# Fitting a minibinder to a response regulatory domain

A protein surface that mixes acidic and nonpolar side chains poses a chemical problem: a binder must cover the greasy groups without depriving nearby charges of water or polar partners. The target here, a response regulatory domain-containing protein from Croceicoccus, offers such a surface to a 64-residue helical minibinder. Every structure and binding outcome below is computed, and none is measured.

Target sequence: MNEAAHRPVQVLVVDDEALVAFDIADQCEAAGYEVIGPALTLNQGLELVAQHTPSLALLDINIRNELVWPLARVLRERSVPTVFISANCRHAEIDNEFTAAACLDKPINWDQVMQTVAPLLGLPYAAD

Starting binder: LSRERLFRRVREFIEISGLEDIGIALLQVFDIDLTREEVEEMIEAFKRGDEEGILEYLERIKNR

In silico complex, binder last:
């Protein structure tokens, strides 16, 4: 039993496709994480981070014809690890501004997502 | 997603969201664009948890 579970890992999920966002949330919960959101709009995501401090964020890049960068900047300033999950990972901002962030392609490979997420949380699937 | 899990997710999303965001979700999930009043009615329907009643309501709205 992990004593750190007093504060479970909370993962922010932002994706403008509701069914995709719900699937991401289900997979995070299956992995033992709590979900902040999911949010379907950039403004909803910004409101959630004003009220919560996520352990990690899973962000789509293109959210209802807006780019996620304002939210990603808030998260980086707070040292919250970010993984982008997108149909298009070719953005100069990823290469030049969000260099510590991973970007994973859609369609989503959950094994790849979880393998990417665990080290960023400092929690391989075997508990210390 | 099974219908049960989908309805659970919609209900949980309603609990954390404003009316505009709920309208966006309902449009995408059910392919129906609702007025503000209809969104408010859907919120109450989801809180009651009556899945068949929700589906009947959506059908009536879709055919209006």
């Amino acid at each position: 039993m992990n004593e750190a579970a007093h504060r479970p890992v909370q993962v922010l999920v932002v994706d403008d496709e509701a069914l995709v966002a719900f699937d991401i949330a289900d997979q995070c919960e299956a992995a033992g994480y709590e979900v902040i959101g999911p949010a379907l709009t950039l403004n909803q995501g910004l409101e959630l981070v004003a009220q919560h401090t996520p352990s990690l964020a899973l962000l789509d890049i293109n959210i209802r014809n807006e780019l996620v960068w304002p939210l990603a900047r808030v998260l980086r300033e707070r040292s919250v690890p970010t993984v982008f999950i997108s149909a298009n990972c070719r953005h100069a901002e990823i290469d030049n501004e969000f260099t510590a962030a991973a970007c994973l392609d859609k369609p989503i490979n959950w094994d790849q997502v979880m393998q990417t997420v665990a080290p960023l949380l400092g929690l391989p699937y075997a508990a210390d | 997603l099974s219908r049960e899990r989908l309805f659970r997710r919609v209900r949980e999303f309603i609990e954390i969201s404003g009316l505009e965001d709920i309208g966006i979700a309902l449009l995408q999930v059910f392919d129906i664009d609702l007025t503000r009043e209809e969104v408010e009615e859907m919120i109450e329907a989801f809180k009651r948890g009556d899945e068949e009643g929700i589906l009947e309501y959506l059908e009536r709205i879709k055919n209006r």

Initially, the binder's first helix lays Leu6, Val10 and Phe13 against target Phe22, while its Arg5, Arg8 and Arg9 pair with target Asp26. On the second helix, binder Gln28 hydrogen-bonds to the backbone of target Asp16 and Ala18. Each round makes several replacements in the running best, beginning with this design. Residues belong to the binder unless labelled as the target's.

## Round 1: Asp21→Gly/Ile24→Met/Ala25→Gly/Gln28→Met

This form is predicted to grip the target far less tightly. It yields no reliable pose, so explanations are inferences. Methionine cannot reproduce Gln28's backbone hydrogen bonds, and the glycines may loosen the second helix.

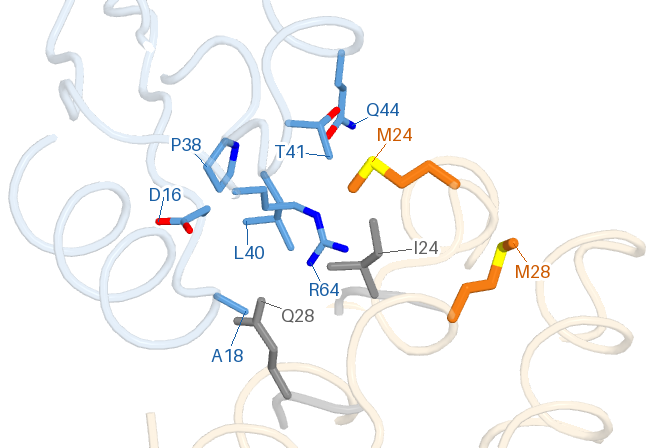
Gln28→Met and Ile24→Met overlaid on the earlier pose near target Asp16, Ala18 and Arg64, with old side chains gray, new ones orange and target residues blue. The close-ups each come from a single predicted structure, whose polar contacts are dashed; the description keeps to bonds found in a majority of the models.

## Round 2: Leu1→Tyr/Arg9→Met/Phe13→Met/Gln28→Glu

In the model, this mutant looks like a large step backward, and its placement is uncertain. Arg9's salt bridges to target Asp26 and Glu29 become impossible, and Glu28 would bring negative charge toward target Asp16.

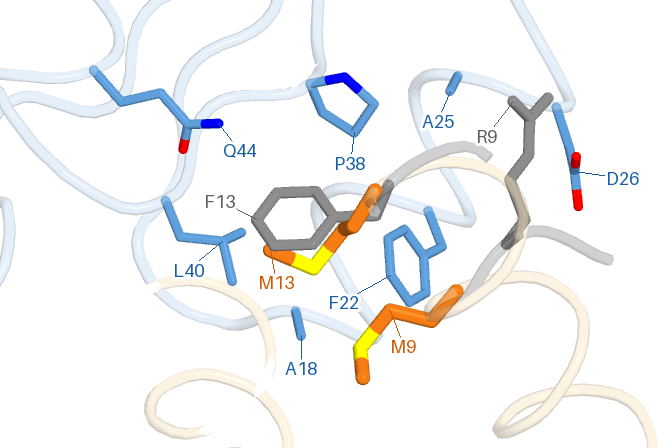
Arg9→Met and Phe13→Met overlaid on the earlier pose near target Phe22, Asp26 and Leu40.

## Round 3: Ile16→Phe/Ser17→Gly/Asp21→Asn/Ile24→Val

Against the running best, these replacements are predicted to leave a much poorer binder. Phe16 trades target Gly37 for Leu48, and Asn21 hydrogen-bonds to target Arg64. However, Gly17 loses the hydrogen bond to target Gln44, and the shorter Val24 only grazes target Arg64, losses that may outweigh the gains.

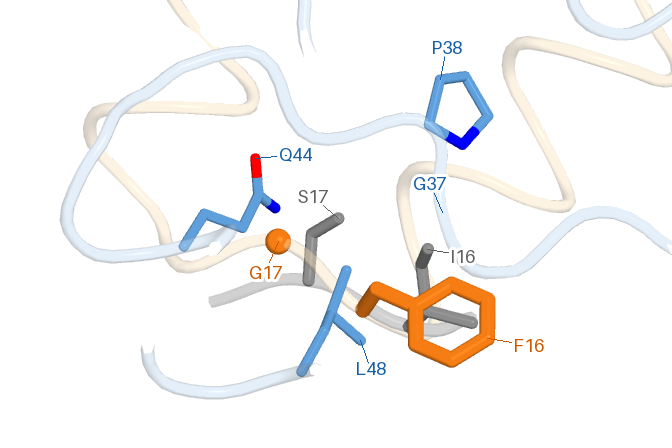
Ile16→Phe and Ser17→Gly beside target Gly37, Gln44 and Leu48.

## Round 4: Arg9→Ala/Val10→Gln/Asp21→Asn/Ala25→Lys

Computed binding strength seems far lower than for the running best. No dependable pose emerges. Alanine removes most of position 9's reach, while Gln10 and Lys25 would put polar groups beside target Phe22 and Leu40.

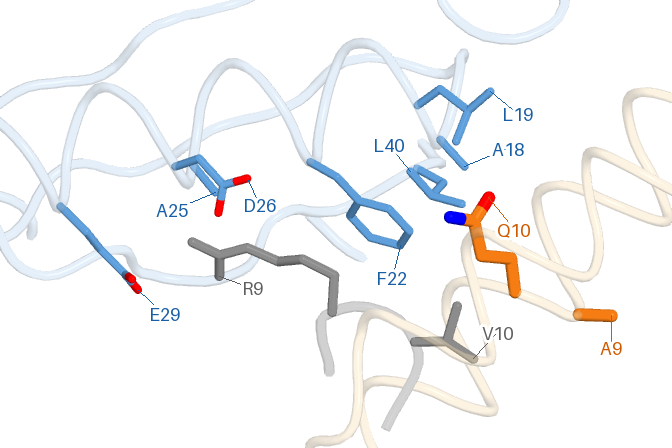
Arg9→Ala and Val10→Gln overlaid on the earlier pose near target Phe22, Asp26 and Glu29.

## Round 5: Arg8→Tyr/Val10→Met/Ala25→Met/Ile54→Ala

The predicted change in binding is an increase, and this variant becomes the running best. Ala25 only brushed target Leu40, whereas Met25 rests against both it and target Phe22, which Met10 also touches. Fuller nonpolar coverage plausibly offsets the loss of Arg8's salt bridges. Glu12 also no longer lies close to the like-charged target Glu29. Position 54 stays off the interface.

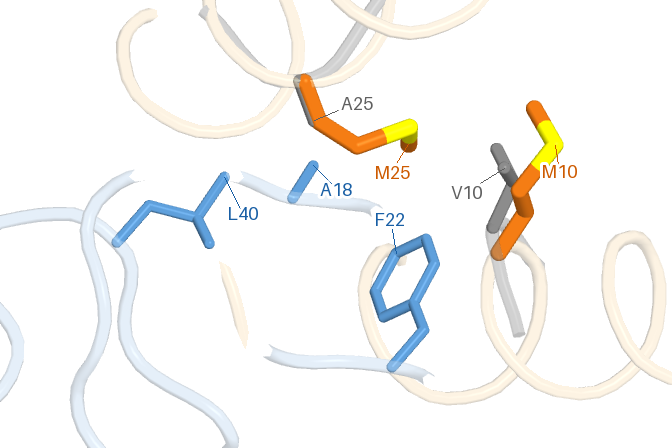
Ala25→Met and Val10→Met beside target Ala18, Phe22 and Leu40.

## Round 6: Leu1→Phe/Arg5→Tyr/Arg9→Lys/Met25→Ala

This form is expected to hold the target much less tightly. Positions 1, 6 and 25 all lose their packing against target Phe22. Tyr5 and Lys9 still engage target Asp26, but the salt bridges to target Glu29 disappear. New contacts around target Leu40, Thr41 and Gln44 apparently cannot compensate.

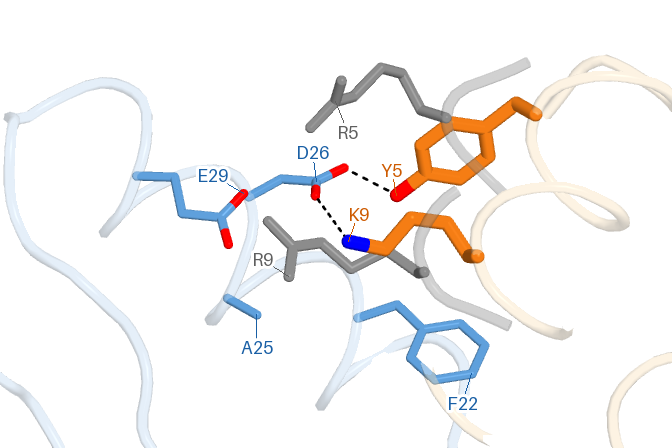
Arg9→Lys and Arg5→Tyr beside target Phe22, Asp26 and Glu29.

## Round 7: Arg9→Trp/Ile22→Ser/Asp33→Glu/Glu38→Asp

This mutant looks like an improvement in the prediction and is carried forward. Trp9 gives up arginine's salt bridges but still covers target Phe22, Ala25 and Asp26, and extends its packing to target Glu29, Val35 and Pro38. The indole suits this mixed surface, being broad and nonpolar yet able to hydrogen-bond to target Asp26. Tyr8 also gains a hydrogen bond to target Glu29. The other replacements make no lasting target contact, so Trp9 is the likeliest contributor, though it is not tested alone.

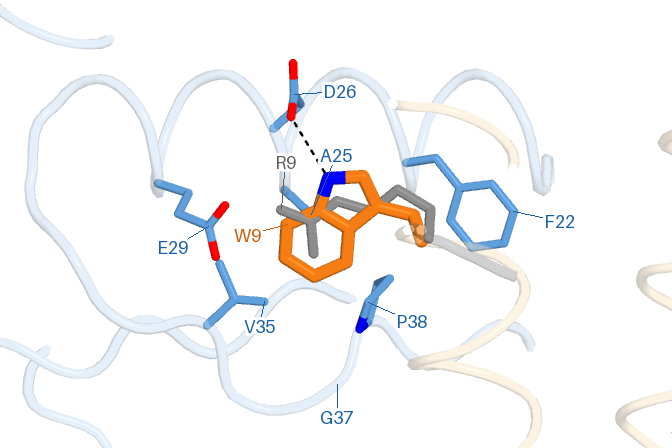
Arg9→Trp among target Phe22, Asp26, Val35 and Pro38.

## Round 8: Leu1→Asn/Arg5→Leu/Trp9→Asn/Phe13→Val

Relative to the running best, the model predicts a far poorer binder, without settling on a pose. Shrinking Trp9 and Phe13 probably uncovers target Phe22, and Leu5 cannot form arginine's salt bridges.

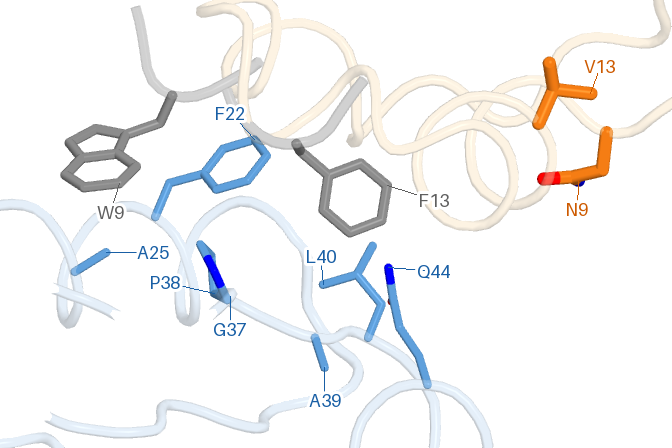
Trp9→Asn and Phe13→Val overlaid on the earlier pose near target Phe22, Pro38 and Leu40.

## Round 9: Leu6→Ala/Trp9→Phe/Phe13→Met/Met25→Leu

Predicted binding strength falls far below that of the running best, and the pose is unreliable. Every replaced residue touched target Phe22. All remain nonpolar, which suggests that size and shape matter too. Phe9 also lacks tryptophan's hydrogen-bond donor.

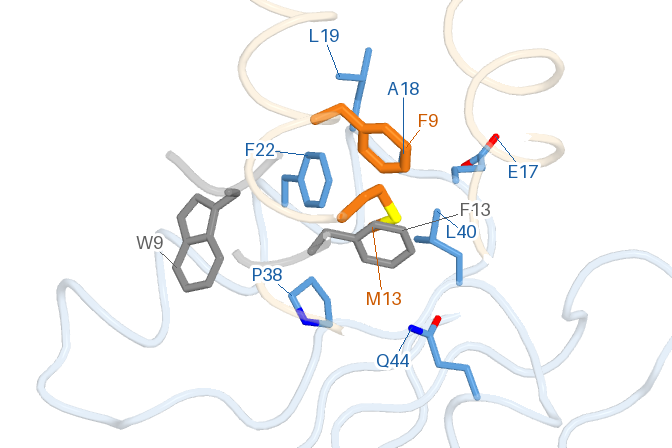
Trp9→Phe and Phe13→Met overlaid on the earlier pose near target Phe22, Pro38 and Leu40.

## Round 10: Tyr8→Lys/Met10→Leu/Met25→Tyr/Val29→Met

The computed change in binding is a large decrease. With no trustworthy pose, the cause is open. A rigid tyrosine may fit poorly where flexible Met25 meets target Phe22 and Leu40, especially with a larger side chain one turn away at position 29.

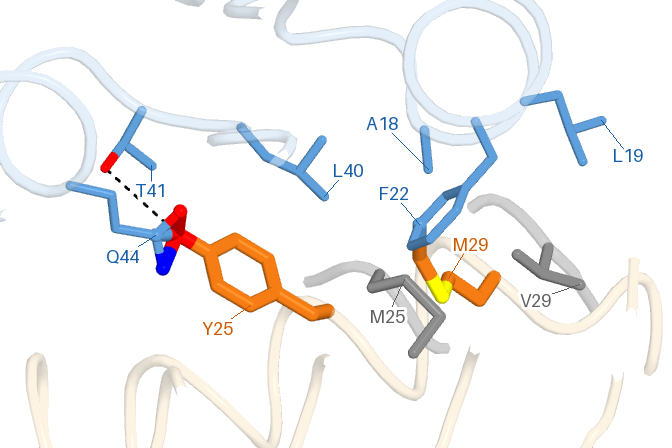
Met25→Tyr and Val29→Met near target Leu19, Phe22 and Leu40.

## Round 11: Tyr8→Asn/Phe13→His/Asp21→Tyr/Met25→Tyr

The modelled grip of this form is far weaker, and its position is unresolved. Histidine offers target Phe22 and Leu40 a smaller, more polar ring than Phe13 does, and Asn8 may be too short to reach target Glu29. Tyr25 recurs, again with other changes.

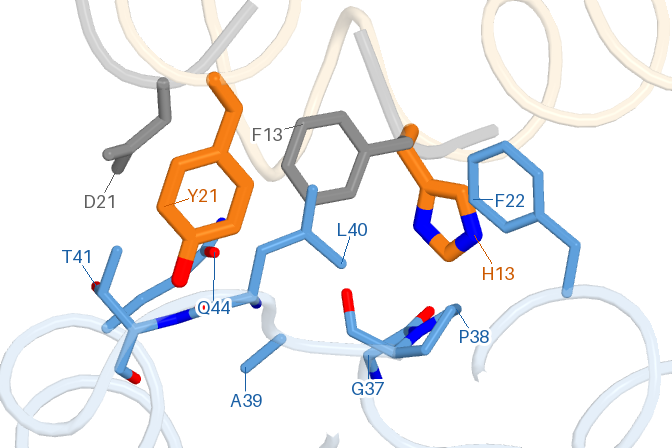
Phe13→His and Asp21→Tyr overlaid on the earlier pose near target Phe22, Leu40 and Gln44.

## Round 12: Glu12→Lys/Ile16→Met/Leu27→Ser/Ile43→Val

By prediction, this mutant looks like a step forward, and it becomes the running best. Met16 keeps isoleucine's contact with target Gly37 and adds target Leu48, whereas Phe16 earlier exchanged one for the other. Tyr8 now also leans against target Glu29. The other replaced positions make no persistent target contact, although Lys12 may suit the acidic surroundings better than glutamate.

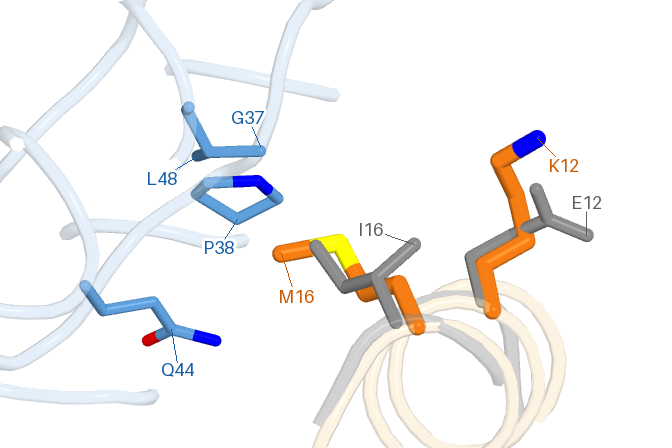
Ile16→Met and Glu12→Lys near target Gly37, Pro38 and Leu48.

## Round 13: Arg5→Tyr/Trp9→Ser/Phe13→Gln/Met16→Gln

Against the running best, the expected result is a much poorer binder. Ser9 retains only target Phe22 from tryptophan's broad footprint, Gln16 disengages, and Tyr8 loses target Glu29. Tyr5 hydrogen-bonds to that glutamate and Gln13 to the backbone of target Pro38, but such polar gains seem a poor exchange for the lost packing and Arg5's salt bridges.

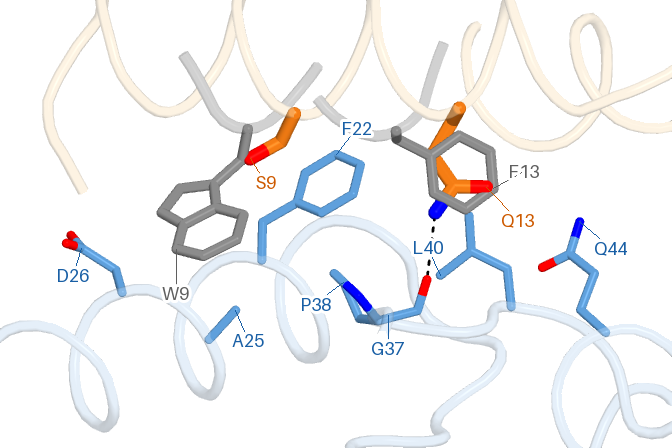
Trp9→Ser and Phe13→Gln beside target Phe22, Pro38 and Leu40.

## Round 14: Leu1→Ile/Arg5→Glu/Phe13→Leu/Gln28→Arg

Modelled binding strength seems far below that of the running best, with no credible pose. Charge repulsion is a plausible cause: Glu5 would face target Asp26 and Glu29, and Arg28 would approach target Arg64.

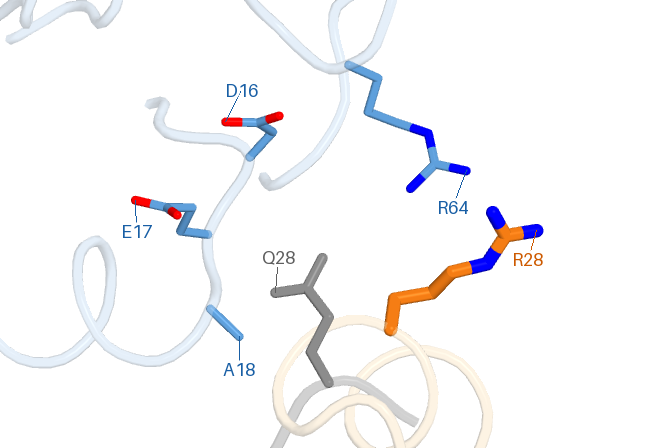
Gln28→Arg overlaid on the earlier pose near target Asp16, Ala18 and Arg64.

## Round 15: Leu1→Phe/Phe13→Tyr/Ile24→Lys/Gln28→Arg

The predicted change in binding is a decrease, though a milder one. Phe1 and Tyr13 preserve their predecessors' contacts, and Tyr13 adds a hydrogen bond to target Gln44. The cost more likely lies in the second helix, where Lys24 scarcely meets target Arg64, and Arg28 abandons glutamine's backbone hydrogen bonds and sits near that same positive charge.

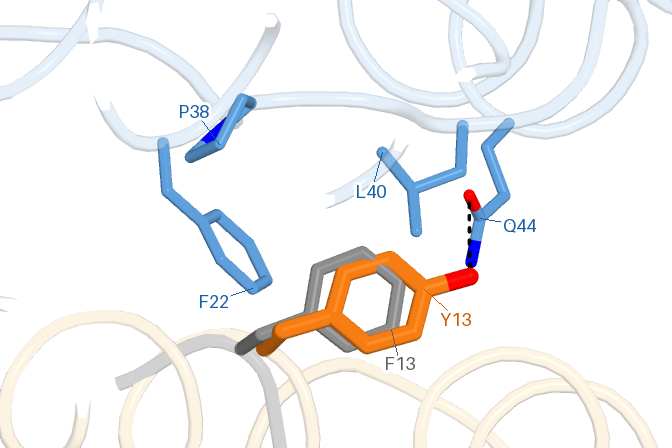
Phe13→Tyr beside target Phe22, Leu40 and Gln44.

## Round 16: Leu1→Trp/Leu6→Met/Ile24→Val/Val29→Phe

This form is predicted to grip much less tightly. Trp1 and Phe29 both touch target Leu19 and Phe22, but Met6 loses target Phe22, Val24 draws back from target Arg64, and Gln28 stops packing against target Ala18. The added bulk may displace neighbors that already fit.

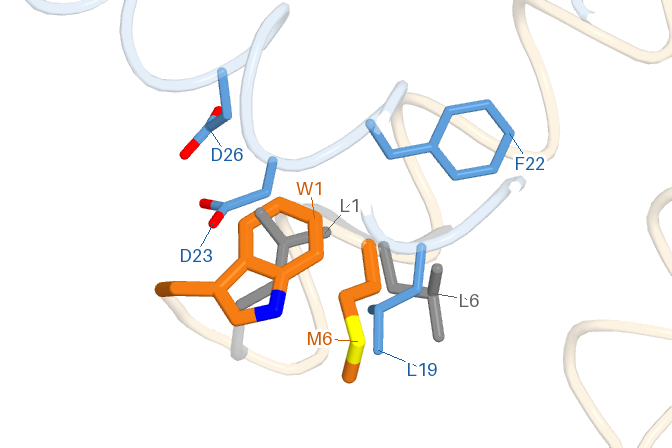
Leu1→Trp and Leu6→Met near target Leu19, Phe22 and Asp26.

## Round 17: Tyr8→Glu/Phe13→Trp/Ile24→Val/Gln28→Arg

In the model, this mutant looks like a major setback. Trp13 adds a hydrogen bond to the backbone of target Pro38, but Met16 loses target Gly37 and Ser17 its bond to target Gln44, perhaps through crowding. Glu8 and Val24 leave the interface. Arg28 bonds to the backbone of target Asp16 and Leu40, yet presses against target Arg64.

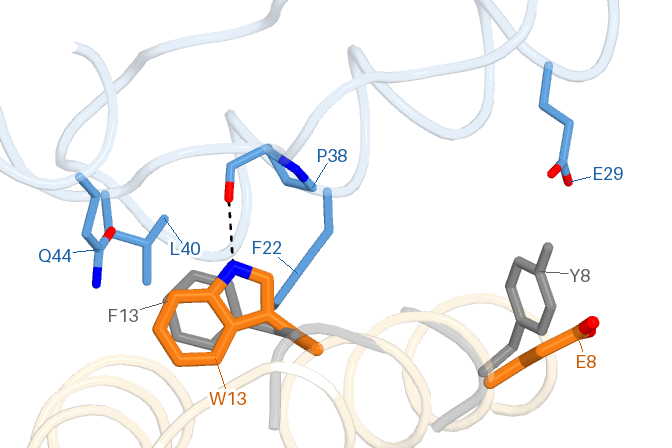
Phe13→Trp and Tyr8→Glu near target Phe22, Glu29 and Pro38.

## Round 18: Leu1→Glu/Met16→Ser/Ile24→Val/Gln28→Arg

Compared with the running best, these replacements are predicted to give a far poorer binder. Glu1 and Ser16 forfeit the packing at both ends of the first helix. Val24 again loses target Arg64, while Arg28 brings a probably unfavorable like charge beside it.

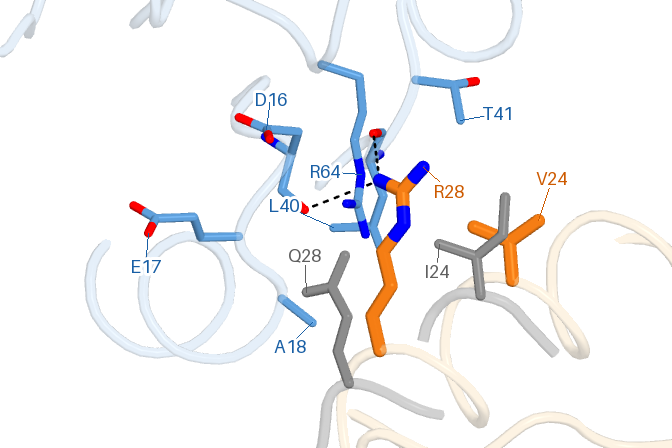
Gln28→Arg and Ile24→Val near target Asp16, Leu40 and Arg64.

## The resulting design

The best design overall comes from round 12 and carries the replacements of rounds 5, 7 and 12. It is predicted to bind far better than the start, with a confidently modelled interface.

Final binder: LSRERLFYWMRKFIEMSGLEDSGIMLSQVFDIELTREDVEEMVEAFKRGDEEGALEYLERIKNR

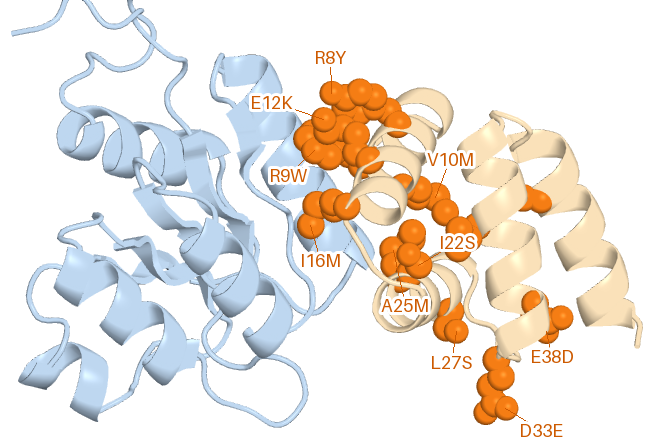
The whole final complex, with the target pale blue, the binder pale orange and side chains that differ from the start as orange spheres.

## What this target asks of a binder

Because replacements always come in groups, individual preferences remain inferences. The predictions favor close nonpolar coverage of target Phe22 by Leu1, Leu6, Trp9, Met10, Phe13 and Met25. Position 9 appears to want a broad ring with a hydrogen-bond donor, and position 13 a phenyl-sized ring. Flexible methionines suit position 25, reaching target Leu40, and position 16, spanning target Gly37 and Leu48.

Around this core, the predictions favor Arg5 against target Asp26 and Glu29, Tyr8 against target Glu29, and Ser17 bonded to target Gln44. On the second helix, they favor Ile24 against target Arg64, neutral Gln28 bonded to the backbone of target Asp16 and Ala18, and compact Val29 beside target Leu19.

They disfavor small or polar substitutes in the core, extra bulk at positions 1 and 29, acidic residues facing target Asp26 and Glu29, and positive charge beside target Arg64. New hydrogen bonds do not appear to repay the loss of established packing.